Scientist: What is the target?

Colleague: A DUF968 domain-containing protein from Enterobacteriaceae, possibly just one domain. Our nanobody meets it at a loop and a neighboring helical surface. Everything we say about structures and binding is computed, not measured.

Scientist: Here are the sequences, each numbered sequentially.

Target: KTVVSIAVDPESPESFMRRPKRCRWVNEKYTRWVKTQPCACCGKPADDPHHLIGHGQGGMGTKSHDIFTLPLCREHHNELHADPLAFEKKYGSQIELIFRFLDHAFATGVLG

Starting nanobody, our first reference: EVQLVESGGGLVQAGGSLRLSCVASGITIENVPMAWYRQPPGNERDWVATIGIGTTDYADSVKGRFTVSRDNAKNTLYLQMNSLEPEDTATYYCWDTGYLIWGQGTLVTVSS

Modelled complex:
Amino acid sequence: KTVVSIAVDPESPESFMRRPKRCRWVNEKYTRWVKTQPCACCGKPADDPHHLIGHGQGGMGTKSHDIFTLPLCREHHNELHADPLAFEKKYGSQIELIFRFLDHAFATGVLG
Amino acid sequence: EVQLVESGGGLVQAGGSLRLSCVASGITIENVPMAWYRQPPGNERDWVATIGIGTTDYADSVKGRFTVSRDNAKNTLYLQMNSLEPEDTATYYCWDTGYLIWGQGTLVTVSS
């Protein structure tokens, strides 16, 4: 059973910087758990966790926070990367899906 | 409150049949992709079947023996399990892609 805690540090040095460096939240325990969950689109087994793309997140050579991941099967993962706008019209926005998945993670005690 | 409640599990002899039910409340399951998974004792959850919009798909180990279906009027997902084998012994869970949640599970024990 996976339990992942989120640290809170109001005194983080980056919080005091005039031009703060963006810190990416990385947690392999969480993403390993995400991989065990059914595809958010169809319920088949997930492939590697999908990191949020677009919506002000990620880009060439960068990833969004590990907290912003979804379990997707290979087919739906590929579909999303091929045409994110078409995917979101068909299945709903990545933001909404991630919100629901995070709610699931908190409700089941994986995150706390 | 949104929840899924599985039932119909029990002890059955090899070669026998059982029908599992997953009753949804707080949501309508019509046109929502759903899945059955199972967790054998001491093992991880394994995919069993998926029902989409007009489609079904099955793990190779259960093809021809298990049938997934739904009754929209009763807001219930079914898994008909025939020709049961001891290797089918597991706790069976339903999964809902609408809210990305699991049911509580129902135990199936197949004796030889």

Round one changes nanobody Thr50 to Tyr, Gly98 to Lys and Leu100 to Arg. Thr50 touches target Lys44, Gly98's backbone hydrogen-bonds to target Arg100, and Leu100 meets target Ala40, Arg100, Phe101 and His104. Weaker or stronger?

Colleague: Much weaker, most likely. Tyr50 shifts to target Cys42, Lys98 loses the hydrogen bond, and the new arginine reaches target Pro38's backbone but leaves Ala40. Charge may suit that largely nonpolar patch poorly.

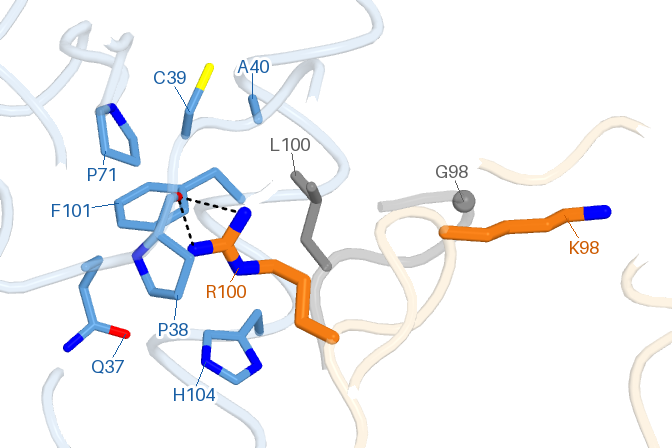
Leu100 to Arg and Gly98 to Lys near target Pro38, Phe101 and His104, with old side chains gray, new ones orange and target residues blue. The close-ups each come from a single predicted structure, whose polar contacts are dashed; the description keeps to bonds found in a majority of the models.

Scientist: Next, Asp57 to Tyr in CDR2 and Trp95 to Tyr in CDR3. Asp57 forms a salt bridge with target Lys44; Trp95 rests on target Pro38. How does binding change?

Colleague: Predicted binding erodes sharply, with no reliable placement. Losing the charge pair or shrinking the ring against proline could be responsible.

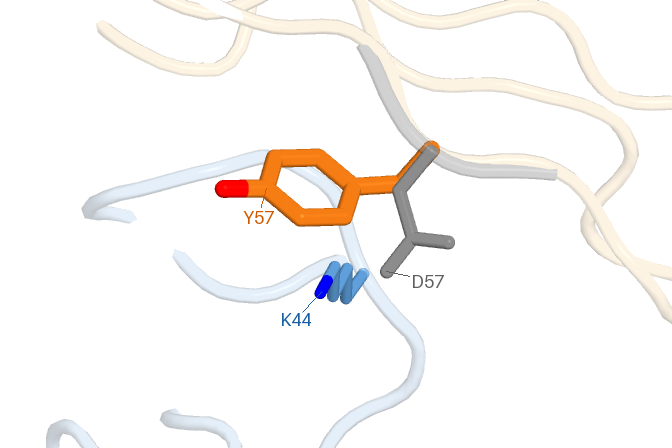
Asp57 to Tyr beside target Lys44, overlaid on the reference pose.

Scientist: Are Thr97 to Phe and Leu100 to Asn deleterious? Thr97 sits against target Ala40, Cys41 and Cys42, and Leu100 bridges loop and helix.

Colleague: Yes, severely, in the prediction, and the pose is uncertain. Phenylalanine may crowd the loop, while asparagine offers little nonpolar surface.

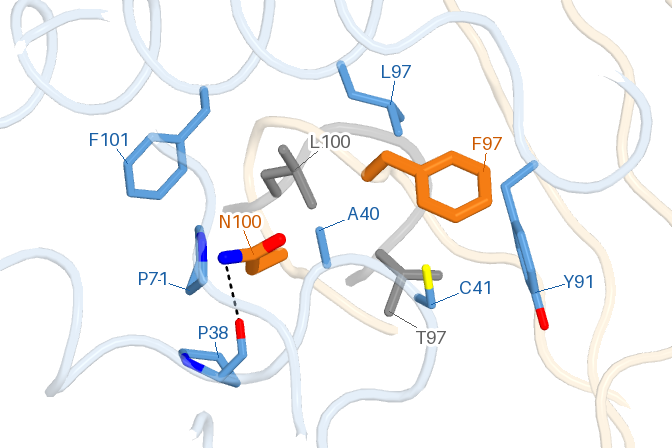
Thr97 to Phe and Leu100 to Asn near target Ala40, Cys41 and Phe101.

Scientist: Take Thr97 to Ile, at that same loop contact, with Tyr99 to Leu, where tyrosine grazes target Arg100. Weaker or stronger?

Colleague: Probably far weaker, without a dependable pose. Isoleucine keeps threonine's branching but lacks its hydroxyl, which might matter beside the loop's backbone.

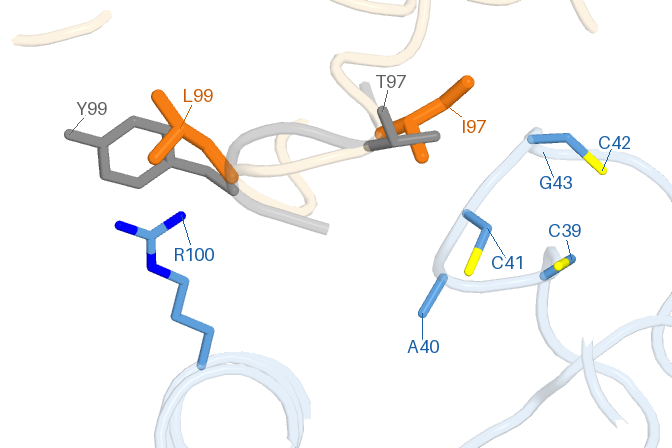
Thr97 to Ile and Tyr99 to Leu near target Ala40, Cys42 and Arg100.

Scientist: What do Thr50 to Asn, Asp57 to Lys and Thr97 to Tyr do? The first two positions touch target Lys44, the third Ala40 through Cys42.

Colleague: They greatly erode expected binding, leaving the arrangement unresolved. Lys57 would face a like charge, and Tyr97 may be too bulky.

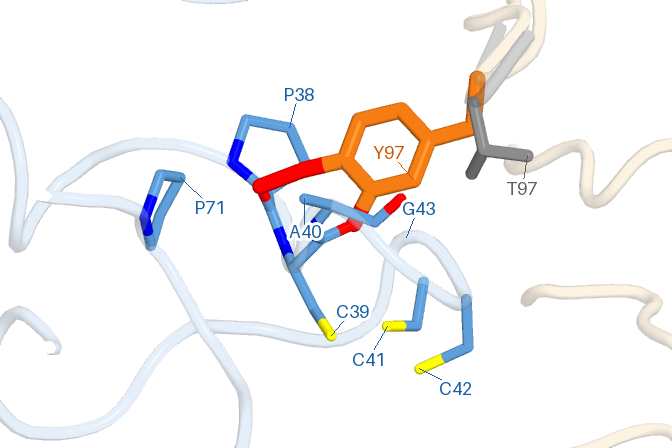
Thr97 to Tyr beside target Ala40, Cys41 and Cys42.

Scientist: Are Pro33 to Tyr, Thr55 to Gly and Asp57 to Glu deleterious? Pro33, in CDR1, touches target Cys42, Thr55 has no steady partner, and Asp57 pairs with target Lys44.

Colleague: Yes, markedly, by prediction. Yet Tyr33 still touches Cys42, Glu57 keeps the salt bridge and Gly55 stays clear, so the contacts don't explain it.

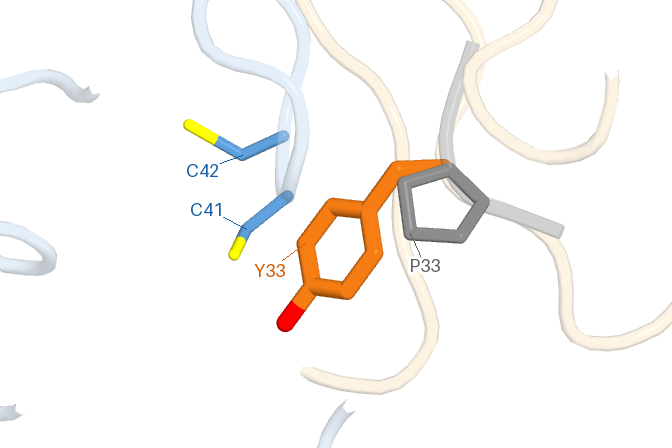
Pro33 to Tyr beside target Cys41 and Cys42.

Scientist: Now Thr50 to Tyr, next to target Lys44, with Leu100 to Ile, against target Ala40 and the helix. Weaker or stronger?

Colleague: Much weaker, most likely, with no trustworthy pose. Tyrosine may be oversized, or isoleucine's branching near the backbone may fit badly.

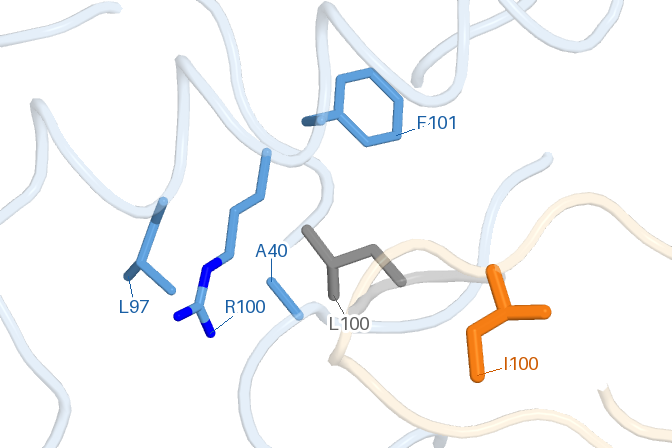
Leu100 to Ile near target Ala40, Arg100 and Phe101, overlaid on the reference pose.

Scientist: How do Asp57 to Trp and Leu100 to Val affect binding? Those are the target Lys44 salt bridge and the helix contact again.

Colleague: Modelled binding drops steeply and the placement is unclear. Tryptophan cannot pair charges, and valine may be too short to span the patch.

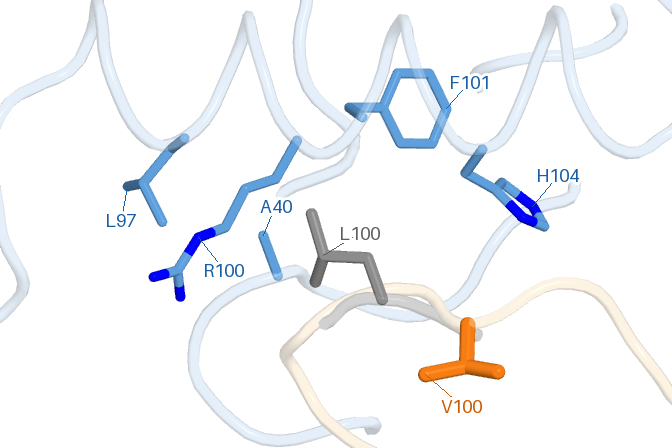
Leu100 to Val near target Ala40, Phe101 and His104, overlaid on the reference pose.

Scientist: Are Pro33 to Tyr and Met34 to Ala deleterious? Pro33 leans on target Cys42, which Met34 only brushes.

Colleague: Yes, they are predicted to weaken binding. Tyr33 adds target Cys41, Ala34 loses touch, and nanobody Thr50 and Trp95 gain loop contacts. Those gains don't explain the decline; perhaps proline's rigidity or methionine's bulk supports CDR1.

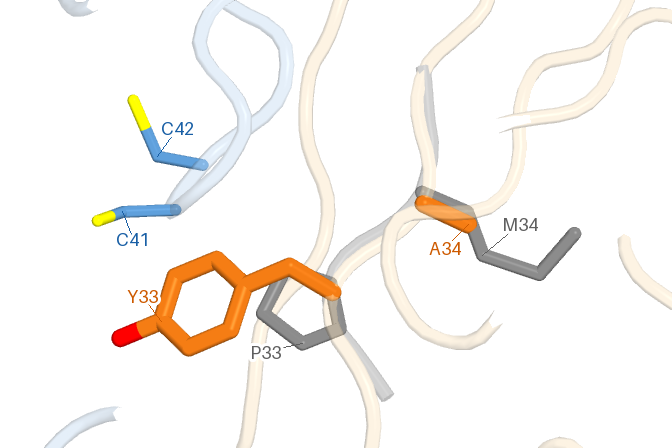
Pro33 to Tyr and Met34 to Ala beside target Cys41 and Cys42.

Scientist: Consider Asp57 to Val, at target Lys44, with Thr97 to Ser, at target Ala40 through Cys42. Weaker or stronger?

Colleague: Probably far weaker. Val57 touches Lys44 without a salt bridge, and Ser97 merely skims Ala40 and Cys41. Extra contacts from nanobody Trp95 apparently cannot compensate.

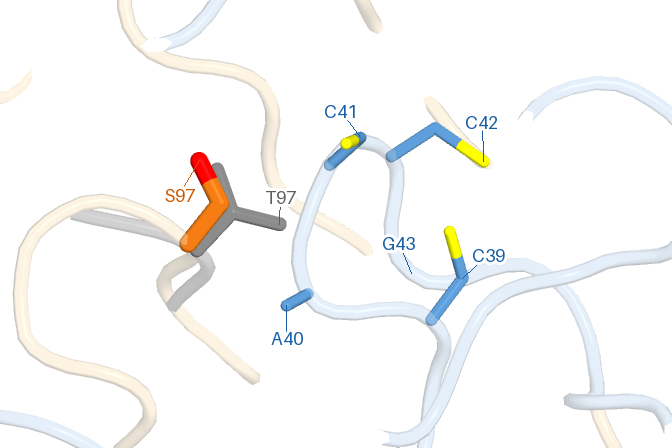
Thr97 to Ser beside target Ala40, Cys41 and Cys42.

Scientist: And Thr50 to Val, Asp57 to Pro and Thr97 to Phe, replacing two partners of target Lys44 and one of Ala40 through Cys42? What happens?

Colleague: Computed binding erodes heavily, with no settled pose. Proline removes the charge and constrains the backbone, while phenylalanine again may not fit.

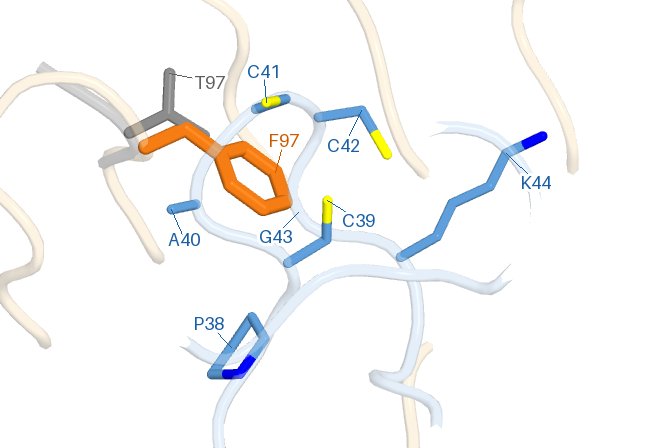
Thr97 to Phe beside target Ala40 through Cys42, overlaid on the reference pose.

Scientist: Are Thr50 to Leu and Gly98 to Lys deleterious? Thr50 contacts target Lys44, and Gly98 hydrogen-bonds to target Arg100.

Colleague: No, they are predicted to be advantageous, and this becomes the reference. Both contacts persist, though nanobody Pro33 leaves target Cys42 and Leu100 loses its hydrogen bond to target His104. The contacts don't explain the gain, but Lys98 alone seems unlikely to explain round one.

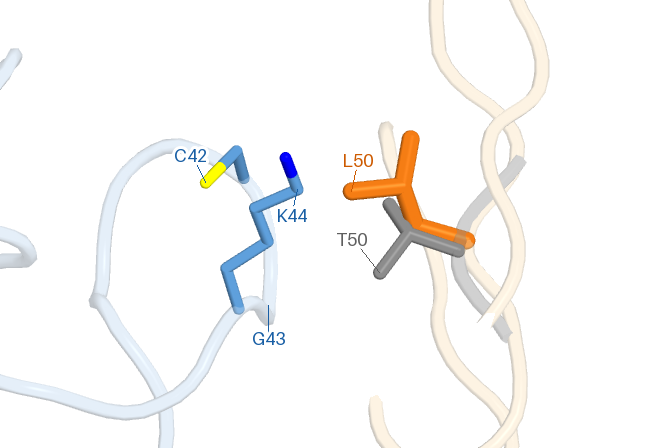
Thr50 to Leu beside target Cys42, Gly43 and Lys44.

Scientist: From there, Leu50 to Thr, Ile53 to Val and Leu100 to Met. Leu50 touches target Lys44, Ile53 nothing consistently, and Leu100 target Ala40, Arg100 and Phe101. Weaker or stronger?

Colleague: Stronger, most likely, so all three carry forward. Met100 adds target Leu97 and restores the backbone hydrogen bond to His104. Thr50 meets target Gly43 and Lys44, Val53 stays clear, and nanobody Trp95 reaches His104. Flexible methionine may fit the patch better, though its effect isn't isolated.

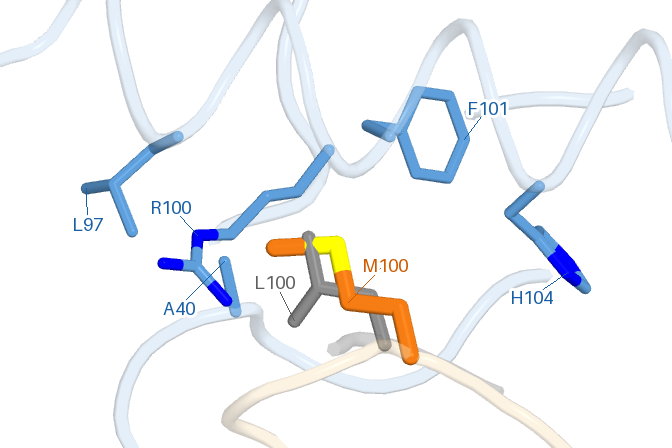
Leu100 to Met among target Ala40, Leu97, Arg100, Phe101 and His104.

Scientist: What do Thr97 to His and Tyr99 to Trp do? Thr97 now touches target Ala40 and Cys42; Tyr99 grazes target Arg100.

Colleague: They sharply erode predicted binding. His97 hydrogen-bonds to Ala40's backbone and touches Cys41, and Trp99 lies against Arg100. But nanobody Pro33 loses Cys42 and Thr50 leaves Gly43 and Lys44 for Cys42, suggesting the larger rings shift the fit.

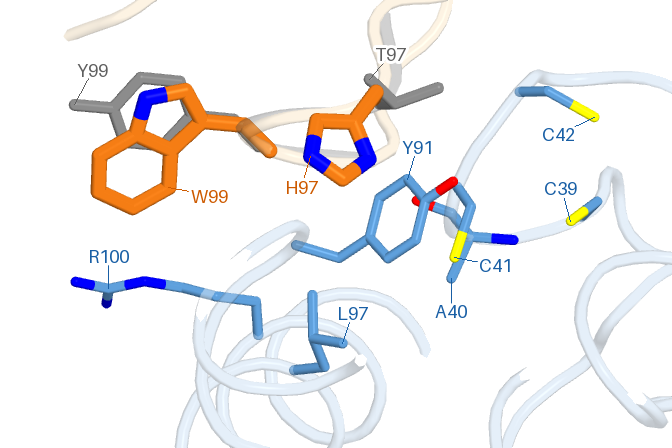
Thr97 to His and Tyr99 to Trp near target Ala40, Cys41 and Arg100.

Scientist: Are Pro33 to Glu and Ala35 to Met deleterious? They sit against target Cys42 and Gly43, respectively.

Colleague: Yes, strongly, according to the prediction, and no convincing pose emerges. Such a close approach may leave little room for a charge or a long side chain.

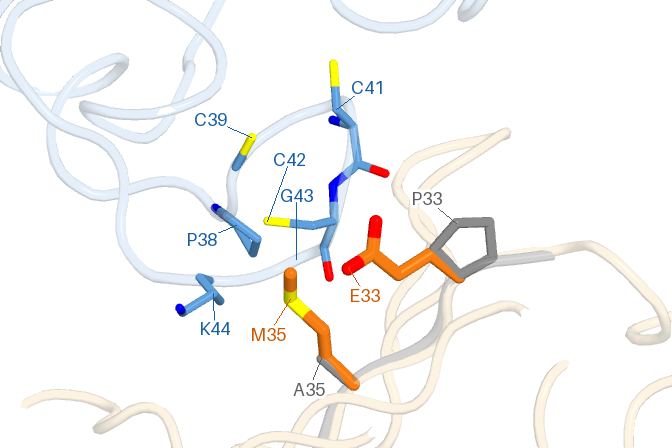
Pro33 to Glu and Ala35 to Met near target Cys42 and Gly43, overlaid on the reference pose.

Scientist: Then Lys98 to Arg and Tyr99 to Arg, where both old residues only brush target Arg100. Weaker or stronger?

Colleague: Probably stronger, giving a new reference. Arg98 still grazes that residue, and Arg99 has no steady partner. Nanobody Thr97 gains a hydrogen bond to target Gly43's backbone, and Met100 trades packing on target Leu97 for His104, while Ala35 leaves Gly43. Any benefit seems indirect, perhaps through CDR3's shape.

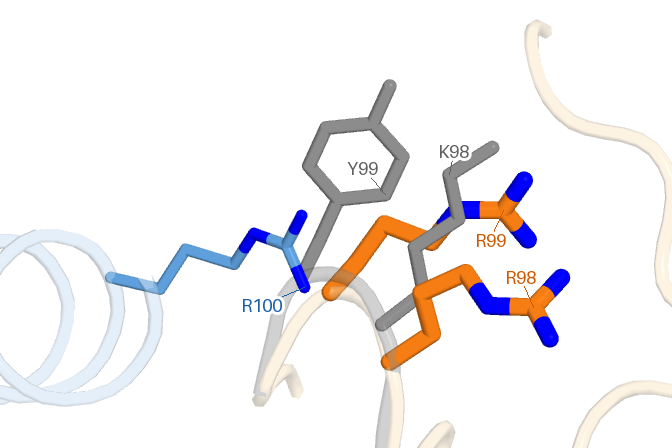
Lys98 to Arg and Tyr99 to Arg near target Arg100.

Scientist: Which design is best overall?

Colleague: That one, with a confidently modelled interface and far better predicted binding than the start. It carries Val53, Arg98, Arg99 and Met100.

Final sequence: EVQLVESGGGLVQAGGSLRLSCVASGITIENVPMAWYRQPPGNERDWVATIGVGTTDYADSVKGRFTVSRDNAKNTLYLQMNSLEPEDTATYYCWDTRRMIWGQGTLVTVSS

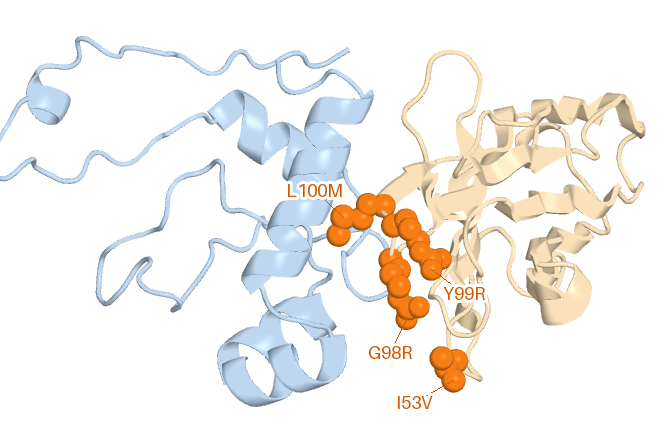
The final complex, target pale blue and nanobody pale orange, with side chains differing from the start as orange spheres.

Scientist: So what does this target want?

Colleague: The predictions favor aromatics around its loop: nanobody Tyr37, Trp95 and Trp102 on target Pro38, and Trp47 on Lys44 and Pro45. They favor compact Pro33 and Thr97 against the cysteines, threonine or leucine at 50, and Asp57 paired with target Lys44. Nanobody position 100 suits methionine or leucine, linking target Ala40 to the helix, while 98 and 99 accept positive charge. Every edit was combined with others, so individual effects remain uncertain, but the predictions argue against replacing Pro33, Asp57 or Thr97, against tyrosine at 50, and against short, polar or beta-branched residues at 100.